Side-chain substitutions in a minibinder against a Streptomyces crystallin domain protein

The target is the Streptomyces killer toxin-like beta/gamma crystallin domain-containing protein from Streptomycetaceae.

Target sequence: MITKRIARASTLALATAALAGTFTVGGAGNAFAASGGGCNGSTQQACVSVNGSTLVADAYTNFANSNCTVDLVLYDRSTGYRWDTMAGCGLGWSHYVGTQVPNPTPGHVYQTQLIVNWGAGNVGVTWSPELTA

Starting minibinder sequence: MIKVLEKEVEPLENGGIKVTVKISKNSQIQFIFKDGKLDVKELVKFLDGHDFTLRERASSEEEFEELKEELYEVLKEAVEEFLEEEEQ

Here is the predicted structure of the unmutated complex.
Amino acid sequence: MITKRIARASTLALATAALAGTFTVGGAGNAFAASGGGCNGSTQQACVSVNGSTLVADAYTNFANSNCTVDLVLYDRSTGYRWDTMAGCGLGWSHYVGTQVPNPTPGHVYQTQLIVNWGAGNVGVTWSPELTA
Amino acid sequence: MIKVLEKEVEPLENGGIKVTVKISKNSQIQFIFKDGKLDVKELVKFLDGHDFTLRERASSEEEFEELKEELYEVLKEAVEEFLEEEEQ
């Protein structure tokens, strides 16, 4: 996972490993969703995928301190419905499991948003790729 | 006006609890308190850390404060009830 991934701009995208976490992600995860999905980000990553017949939102962070909070949001962009998962930040590599939606509505577009709040207006936002169920 | 419509509390496999609430704006919030973080005295600080997102849902500062107070009470009851059960 370490070096090579270079320019694989390839459509194929497997590697990584990602980057992020990457052996789980960075576009390289094993998320062959219905169409689209996967992870986006580096030190904070937002992910959306399908596992079997269940749509899964999750996220990862890798921070040097944990003085923050996480709100991991799953949107059904087709209806505007919203599921939040609110937790404190972990230290170092940390994983957050968000909402799981069994049998997501076919044709709807889902997307995950990861909001990290460090206080005093210091907020970082990452959006996953879109996933069409 | 935002209202808490339903509440559900369940233990987490690795310790701690998940409190799920439905609120009136067609949305659901689940709060994750991992093992060692179940302390009523820390709930205000926890909710303060989510002010950005909670304020986003309110149409006024007054509505934001009311939502936050209602969530605090729901979470306080859930945490207290869970801790009482764990004591034995």
């Amino acid at each position: 996972m370490i070096t090579k991934r270079i320019a694989r701009a390839s459509t194929l995208a497997l590697a990584t490993a990602a980057l992020a976490g990457t052996f789980t992600v960075g576009g390289a995860g094993n998320a062959f969703a219905a169409s689209g999905g996967g992870c986006n980000g580096s030190t904070q990553q937002a992910c959306v995928s399908v596992n079997g017949s269940t749509l899964v939102a999750d996220a990862y962070t890798n921070f040097a301190n944990s003085n923050c909070t996480v709100d991991l949001v799953l949107y059904d962009r087709s209806t505007g419905y919203r599921w939040d998962t609110m937790a404190g930040c972990g230290l170092g590599w940390s994983h957050y499991v968000g909402t799981q939606v069994p049998n997501p509505t076919p044709g709807h577009v889902y997307q995950t948003q990861l909001i990290v709040n460090w206080g005093a207006g210091n907020v970082g936002v990452t959006w996953s790729p879109e996933l069409t169920a | 006006m935002i209202k808490v419509l339903e509440k559900e509390v369940e233990p987490l496999e690795n310790g701690g609890i998940k409190v799920t609430v439905k609120i009136s704006k067609n949305s659901q919030i689940q709060f994750i308190f991992k093992d060692g973080k179940l302390d009523v005295k820390e709930l205000v600080k926890f909710l303060d850390g989510h002010d950005f997102t909670l304020r986003e849902r309110a149409s006024s500062e007054e509505e934001f404060e009311e939502l936050k107070e209602e969530l605090y009470e729901v979470l306080k009851e859930a945490v207290e009830e869970f801790l009482e059960e764990e004591e034995q």

All structures and binding effects described here are computed predictions, not experimental observations.

The first design carries Q30->K in the binder's third strand, where Q30 pairs its backbone with target D84 and M86 while its side chain lies against target T85 and hydrogen bonds to it. The substitution is predicted to disfavor complex formation, so the starting sequence remains the parent, the design on which further substitutions are made. Lysine preserves the backbone pairing but loses both interactions with T85, which probably accounts for the decline.

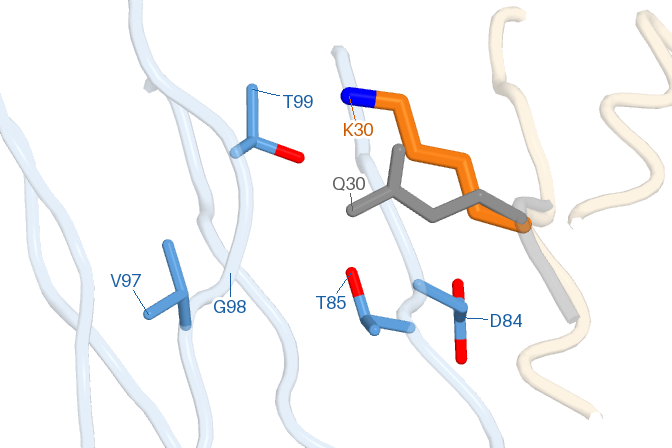
Q30->K near target D84, T85, V97, G98 and T99, with the old side chain in gray, the new one in orange and target residues in blue. In every panel, a dashed line is a polar contact in that particular model; a bond that most other predictions lack is treated as absent in the text.

I29->V shortens the neighboring binder residue, which rests on target D84 and M86. Versus the parent, this design is predicted to bind worse. Valine reaches the same partners, but with one carbon fewer it may fill the space beside the methionine less completely.

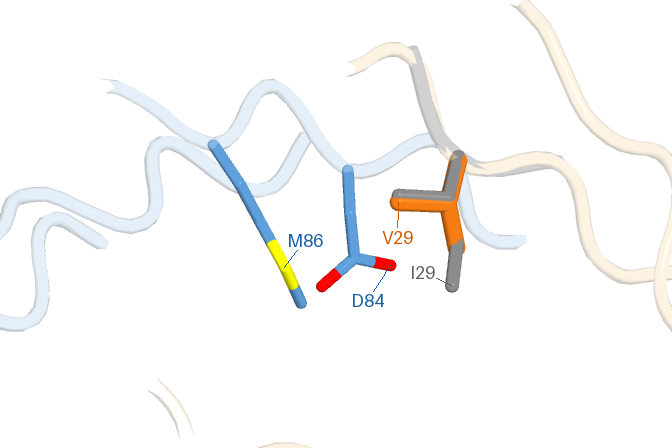
I29->V beside target D84 and M86, with the old binder overlaid on the new pose.

The next design combines Q28->H and G49->S. Binder Q28 pairs its backbone with target R82 and D84 and touches W83, while the backbone of G49, in the binder's first helix, hydrogen bonds to target T69 and N117. Predicted affinity goes down. Histidine adds a hydrogen bond and packing with target Y81, and serine still engages T69 and N117, so the contacts offer no clear explanation.

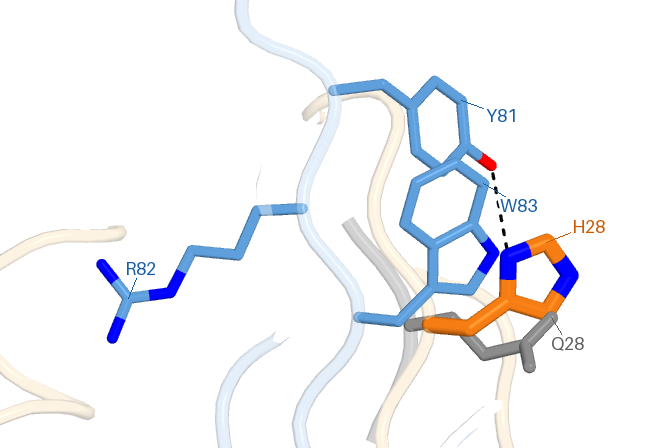
Q28->H with target Y81, R82 and W83.

T53->L and R57->L replace two polar residues of that helix. Binder T53 hydrogen bonds to target D71 and touches M86, and binder R57 forms a salt bridge with target D84 near the like-charged R82. Set against the parent, the variant is modelled as a far weaker binder. L53 lies against target D71, V73, D84 and M86, and L57 against R82. Covering two carboxylates with hydrocarbon while removing their polar partners is probably costly, although the share of each substitution is unknown.

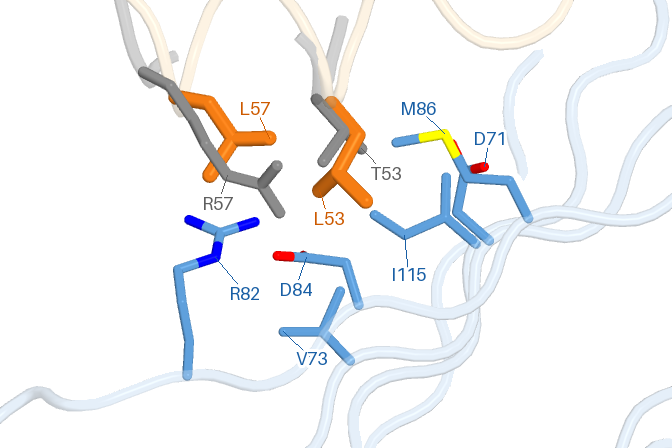
T53->L and R57->L among target D71, V73, R82, D84 and M86, with the old binder overlaid on the new pose.

H50->F changes a binder helix residue that sits against target T69 and M86. The substitution is predicted to favor complex formation, and this design becomes the parent. Phenylalanine retains both neighbors and also reaches target D71 and A87. Its larger, nonpolar ring appears to suit the surface around M86 well enough to offset losses elsewhere: binder F46 and L54 no longer touch that methionine, and binder E56 loses its salt bridge to target R82.

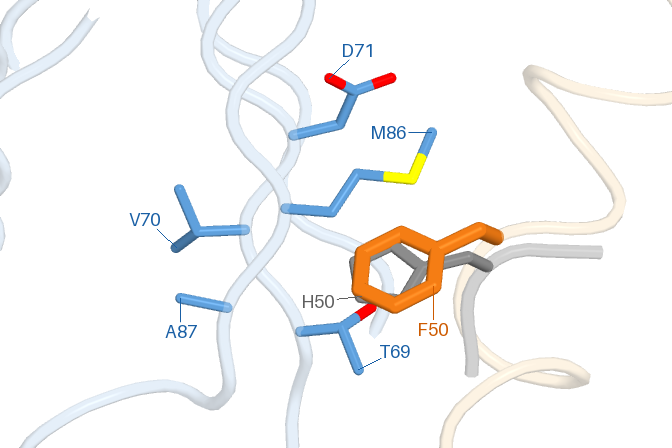
H50->F with target T69, V70, D71, M86 and A87.

N26->T alters the loop before the binder's third strand, where N26 touches target Y81 and pairs its backbone with R82. Versus the parent, the design is expected to bind worse. The pose shifts: T26 now meets target W83 and D84, and binder Q28 moves from target R82 and W83 toward T85. This suggests that the strand has slipped into a less favorable register.

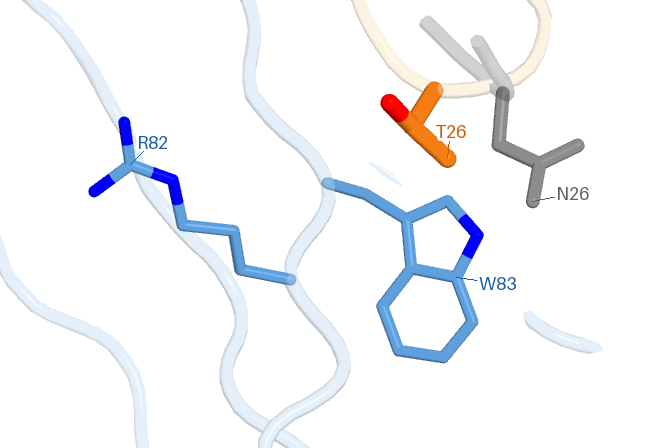
N26->T near target R82 and W83, with the old binder overlaid on the new pose.

F50->Y and F52->W enlarge two binder rings, the first contacting target T69, D71, M86 and A87, the second target I115 and V123. Computed affinity falls. Y50 hydrogen bonds to the target backbone at V70 and A87, and W52 keeps the same hydrophobic partners. The new bonds may not repay the cost of removing water from the hydroxyl, but the bulkier tryptophan could equally be responsible.

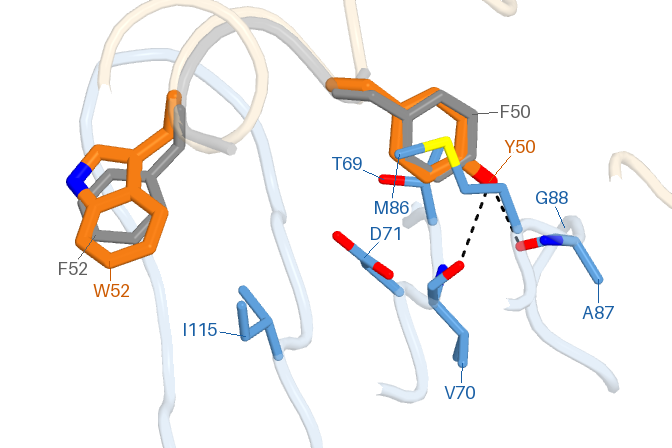
F50->Y and F52->W with target T69, V70, D71, M86, A87 and I115.

Another design pairs N26->L with F50->I, changing the binder residue beside target Y81 and the ring that spans target T69, D71, M86 and A87. Set against the parent, it is a far weaker binder in the prediction. L26 keeps its backbone pairing but leaves Y81, and I50 touches only M86. A branched side chain probably cannot cover the surface that a flat ring does, though the loop change may also contribute.

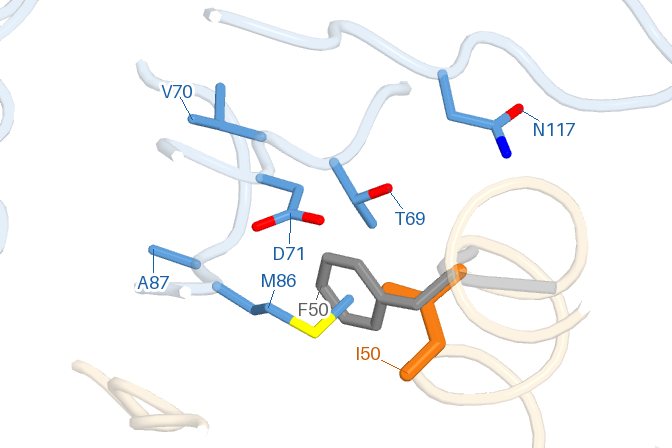
F50->I with target T69, V70, D71, M86, A87 and N117.

Q30->N, F50->H and R57->E together alter the binder's contact with target T85, its ring beside target M86 and its salt bridge to target D84. The combination is predicted to strongly disfavor complex formation. N30 still bonds to T85, H50 loses target D71 and A87, and E57 pairs with target R82 but sits close to the negative D84. Histidine has already fared worse than phenylalanine at position 50, and charge repulsion plausibly adds to the penalty.

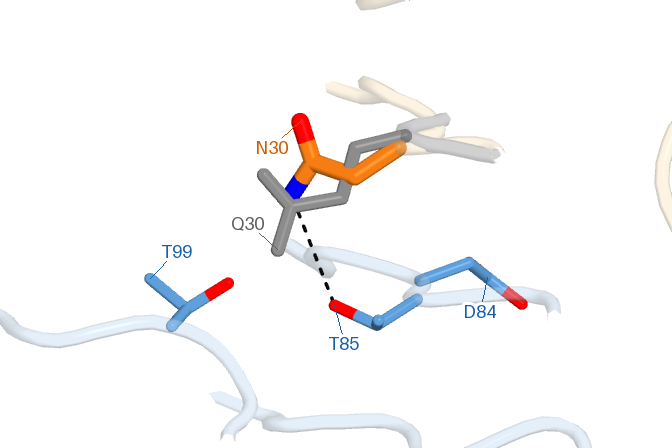
Q30->N near target D84, T85 and T99, with the old binder overlaid on the new pose.

The next substitutions are K22->I, N26->D and F31->V. Binder K22 has no persistent target contact, whereas N26 meets target Y81 and R82, and F31 rests on target M86. Versus the parent, the design is predicted to bind far worse. D26 and V31 keep those partners, but the pose shifts, separating binder S27 from target R82 and binder T53 from M86. Losing the ring at position 31 may loosen the packing around the methionine, although this effect is not isolated.

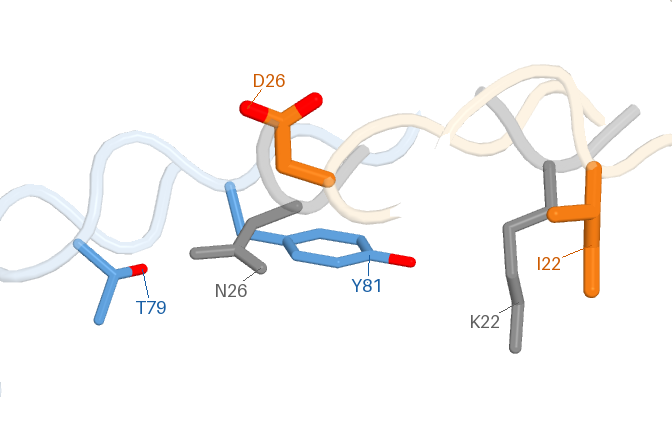
N26->D and K22->I with target T79 and Y81.

N26->Y and I29->H introduce rings at the binder position beside target Y81 and the one lying on target D84 and M86. Predicted affinity drops sharply. Y26 preserves the asparagine's contacts, but H29 loses D84, while binder F50 loses target A87 and binder T53 loses M86. A polar ring may fit poorly at position 29, where even valine is unfavorable, though a cost from the tyrosine cannot be excluded.

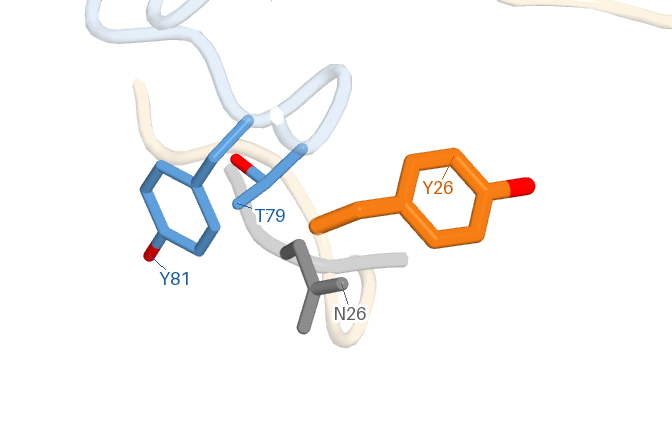
N26->Y with target T79 and Y81.

K22->L changes a residue of the binder's second strand that makes no lasting contact with the target. Set against the parent, the variant is modelled as a roughly equivalent binder and is not carried forward. Leucine also stays out of the interface, which presumably explains the lack of effect.

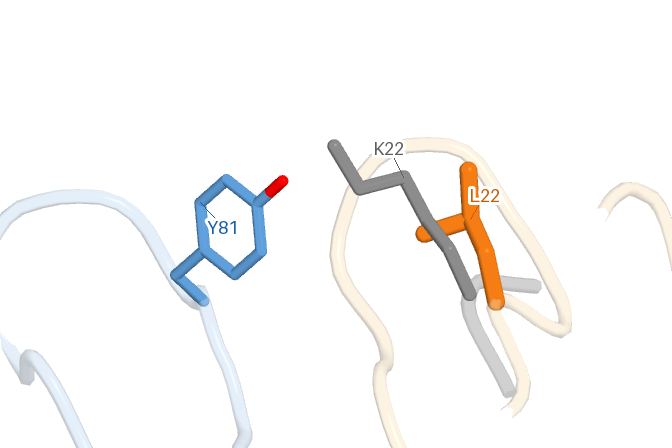
K22->L with target Y81.

L5->V, S27->G and T53->S each make a binder side chain smaller. L5 has no stable target partner, S27 touches target R82, and T53 contacts target D71 and M86. Together they are predicted to favor complex formation, and all three pass into the new parent. S53 keeps the hydrogen bond to D71 with less packing, G27 only grazes target Y81 and R82, and V5 remains unengaged. Binder F50 loses D71, but binder E56 regains its salt bridge to R82 and binder R57 bonds to that arginine's backbone. The smaller residues may let the helix settle against R82, though none can be credited alone.

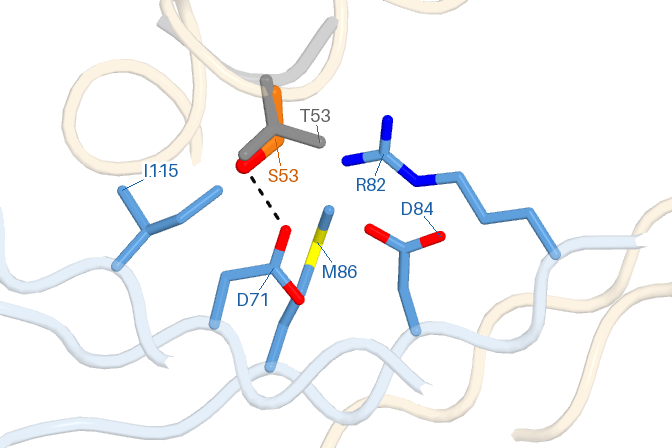
T53->S among target D71, R82, D84, M86 and I115, with the old binder overlaid on the new pose.

F31->G and E56->P replace a binder ring on target M86 and the binder glutamate paired with target R82. Versus the parent, the design is expected to bind far worse. No reliable pose emerges, so new contacts cannot be assigned. Glycine tends to destabilize strands and proline interrupts helical hydrogen bonding, so either could disturb the binder's fold as well as its interface.

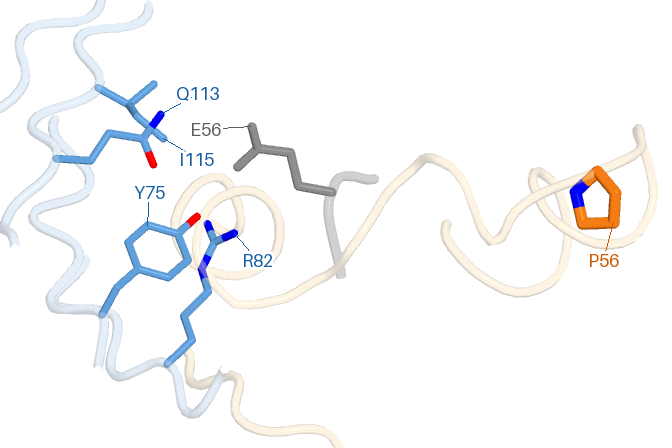
E56->P near target Y75, R82, Q113 and I115, with the variant overlaid on the earlier design's pose.

Q30->R returns to the binder glutamine that hydrogen bonds to target T85 and lies against it. Computed affinity stays about level, and the parent keeps glutamine. Arginine maintains the existing contacts and adds hydrogen bonds to the target backbone at V97 and G98. Taken with the lysine design, this suggests that holding T85 matters more than charge, and that the extra bonds bring little net benefit.

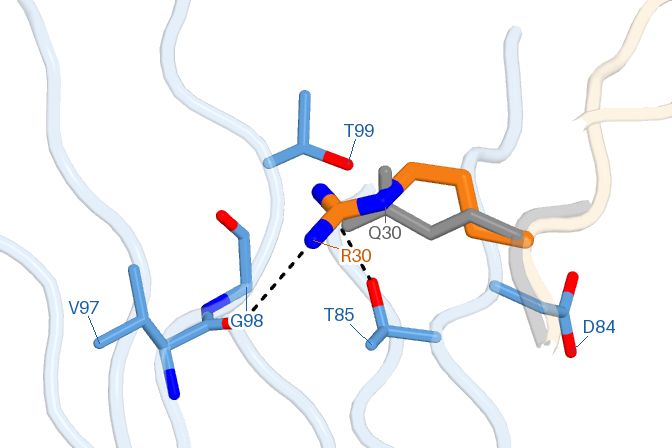
Q30->R with target D84, T85, V97, G98 and T99.

K7->Y and F52->Y affect separate parts of the binder: K7, in the first strand, has no consistent target contact, while F52 rests on target I115 and V123. Set against the parent, the variant is predicted to be a stronger binder, and both substitutions are retained. Y52 extends its packing to target V125. Y7 lies against target I2 and K4 and pairs its backbone with T3 and R5, while binder V5 pairs with target T3 and binder E6 forms a salt bridge to target R5. This additional strand pairing is a plausible source of the gain, but its effect cannot be separated from that of Y52.

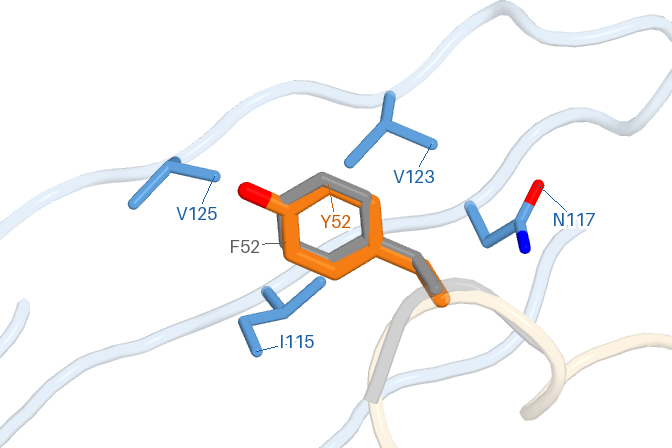
F52->Y with target I115, N117, V123 and V125.

I17->L alters a residue of the binder's second strand with no regular target partner. The substitution is predicted to leave complex formation essentially unaffected and is not kept. Leucine likewise makes no lasting contact, and it is probably similar enough in size and hydrophobicity to be tolerated.

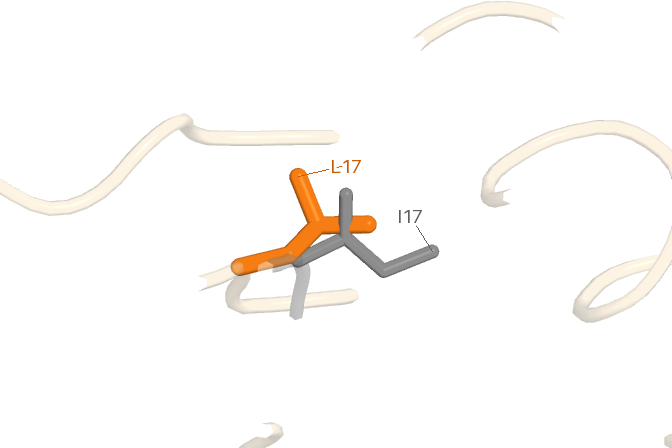
I17->L, with no target residue near enough to be drawn.

The best design overall carries L5->V, K7->Y, S27->G, H50->F, F52->Y and T53->S. It is predicted to bind far better than the starting design, with a confidently modelled interface.

Final sequence: MIKVVEYEVEPLENGGIKVTVKISKNGQIQFIFKDGKLDVKELVKFLDGFDYSLRERASSEEEFEELKEELYEVLKEAVEEFLEEEEQ

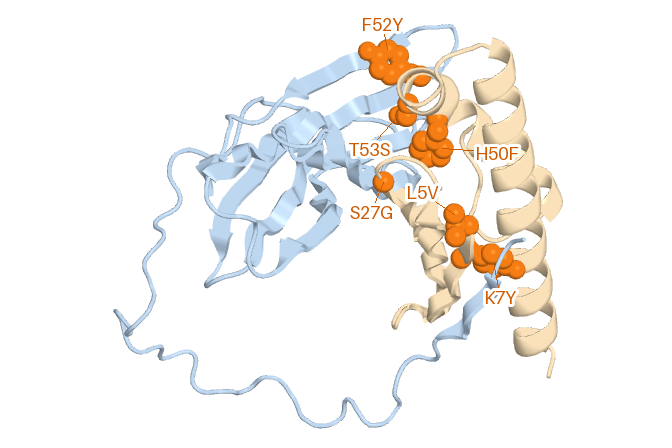
The final complex, with the target in pale blue, the binder in pale orange and side chains that differ from the start as orange spheres.

The predictions favor a binder that pairs backbone to backbone with two stretches of this target. Binder residues 26 to 32 run along target R82 to M86, and binder V5, Y7 and V9 run along target T3 to A7, supported by salt bridges from binder E6 and E81 to target R5 and K4. Around target M86 they favor substantial nonpolar side chains, most clearly isoleucine at binder position 29 and phenylalanine at 50, and probably phenylalanine at 31. Tyrosines at 7 and 52, the latter covering target I115, V123 and V125, are favorable as a pair, as are the smaller residues at 5, 27 and 53 as a group.

The favored polar residues of the binder are asparagine at 26, glutamine or arginine at 30 to hold target T85, a small hydroxyl side chain at 53 for target D71, glutamate at 56 for target R82, and arginine at 57 for target D84. Single substitutions argue against threonine at 26, valine at 29, lysine at 30 and histidine at 50. Less directly, the combined designs argue against leucines facing the target's aspartates, a negative charge at 57, isoleucine at 50, and glycine at 31 together with proline at 56.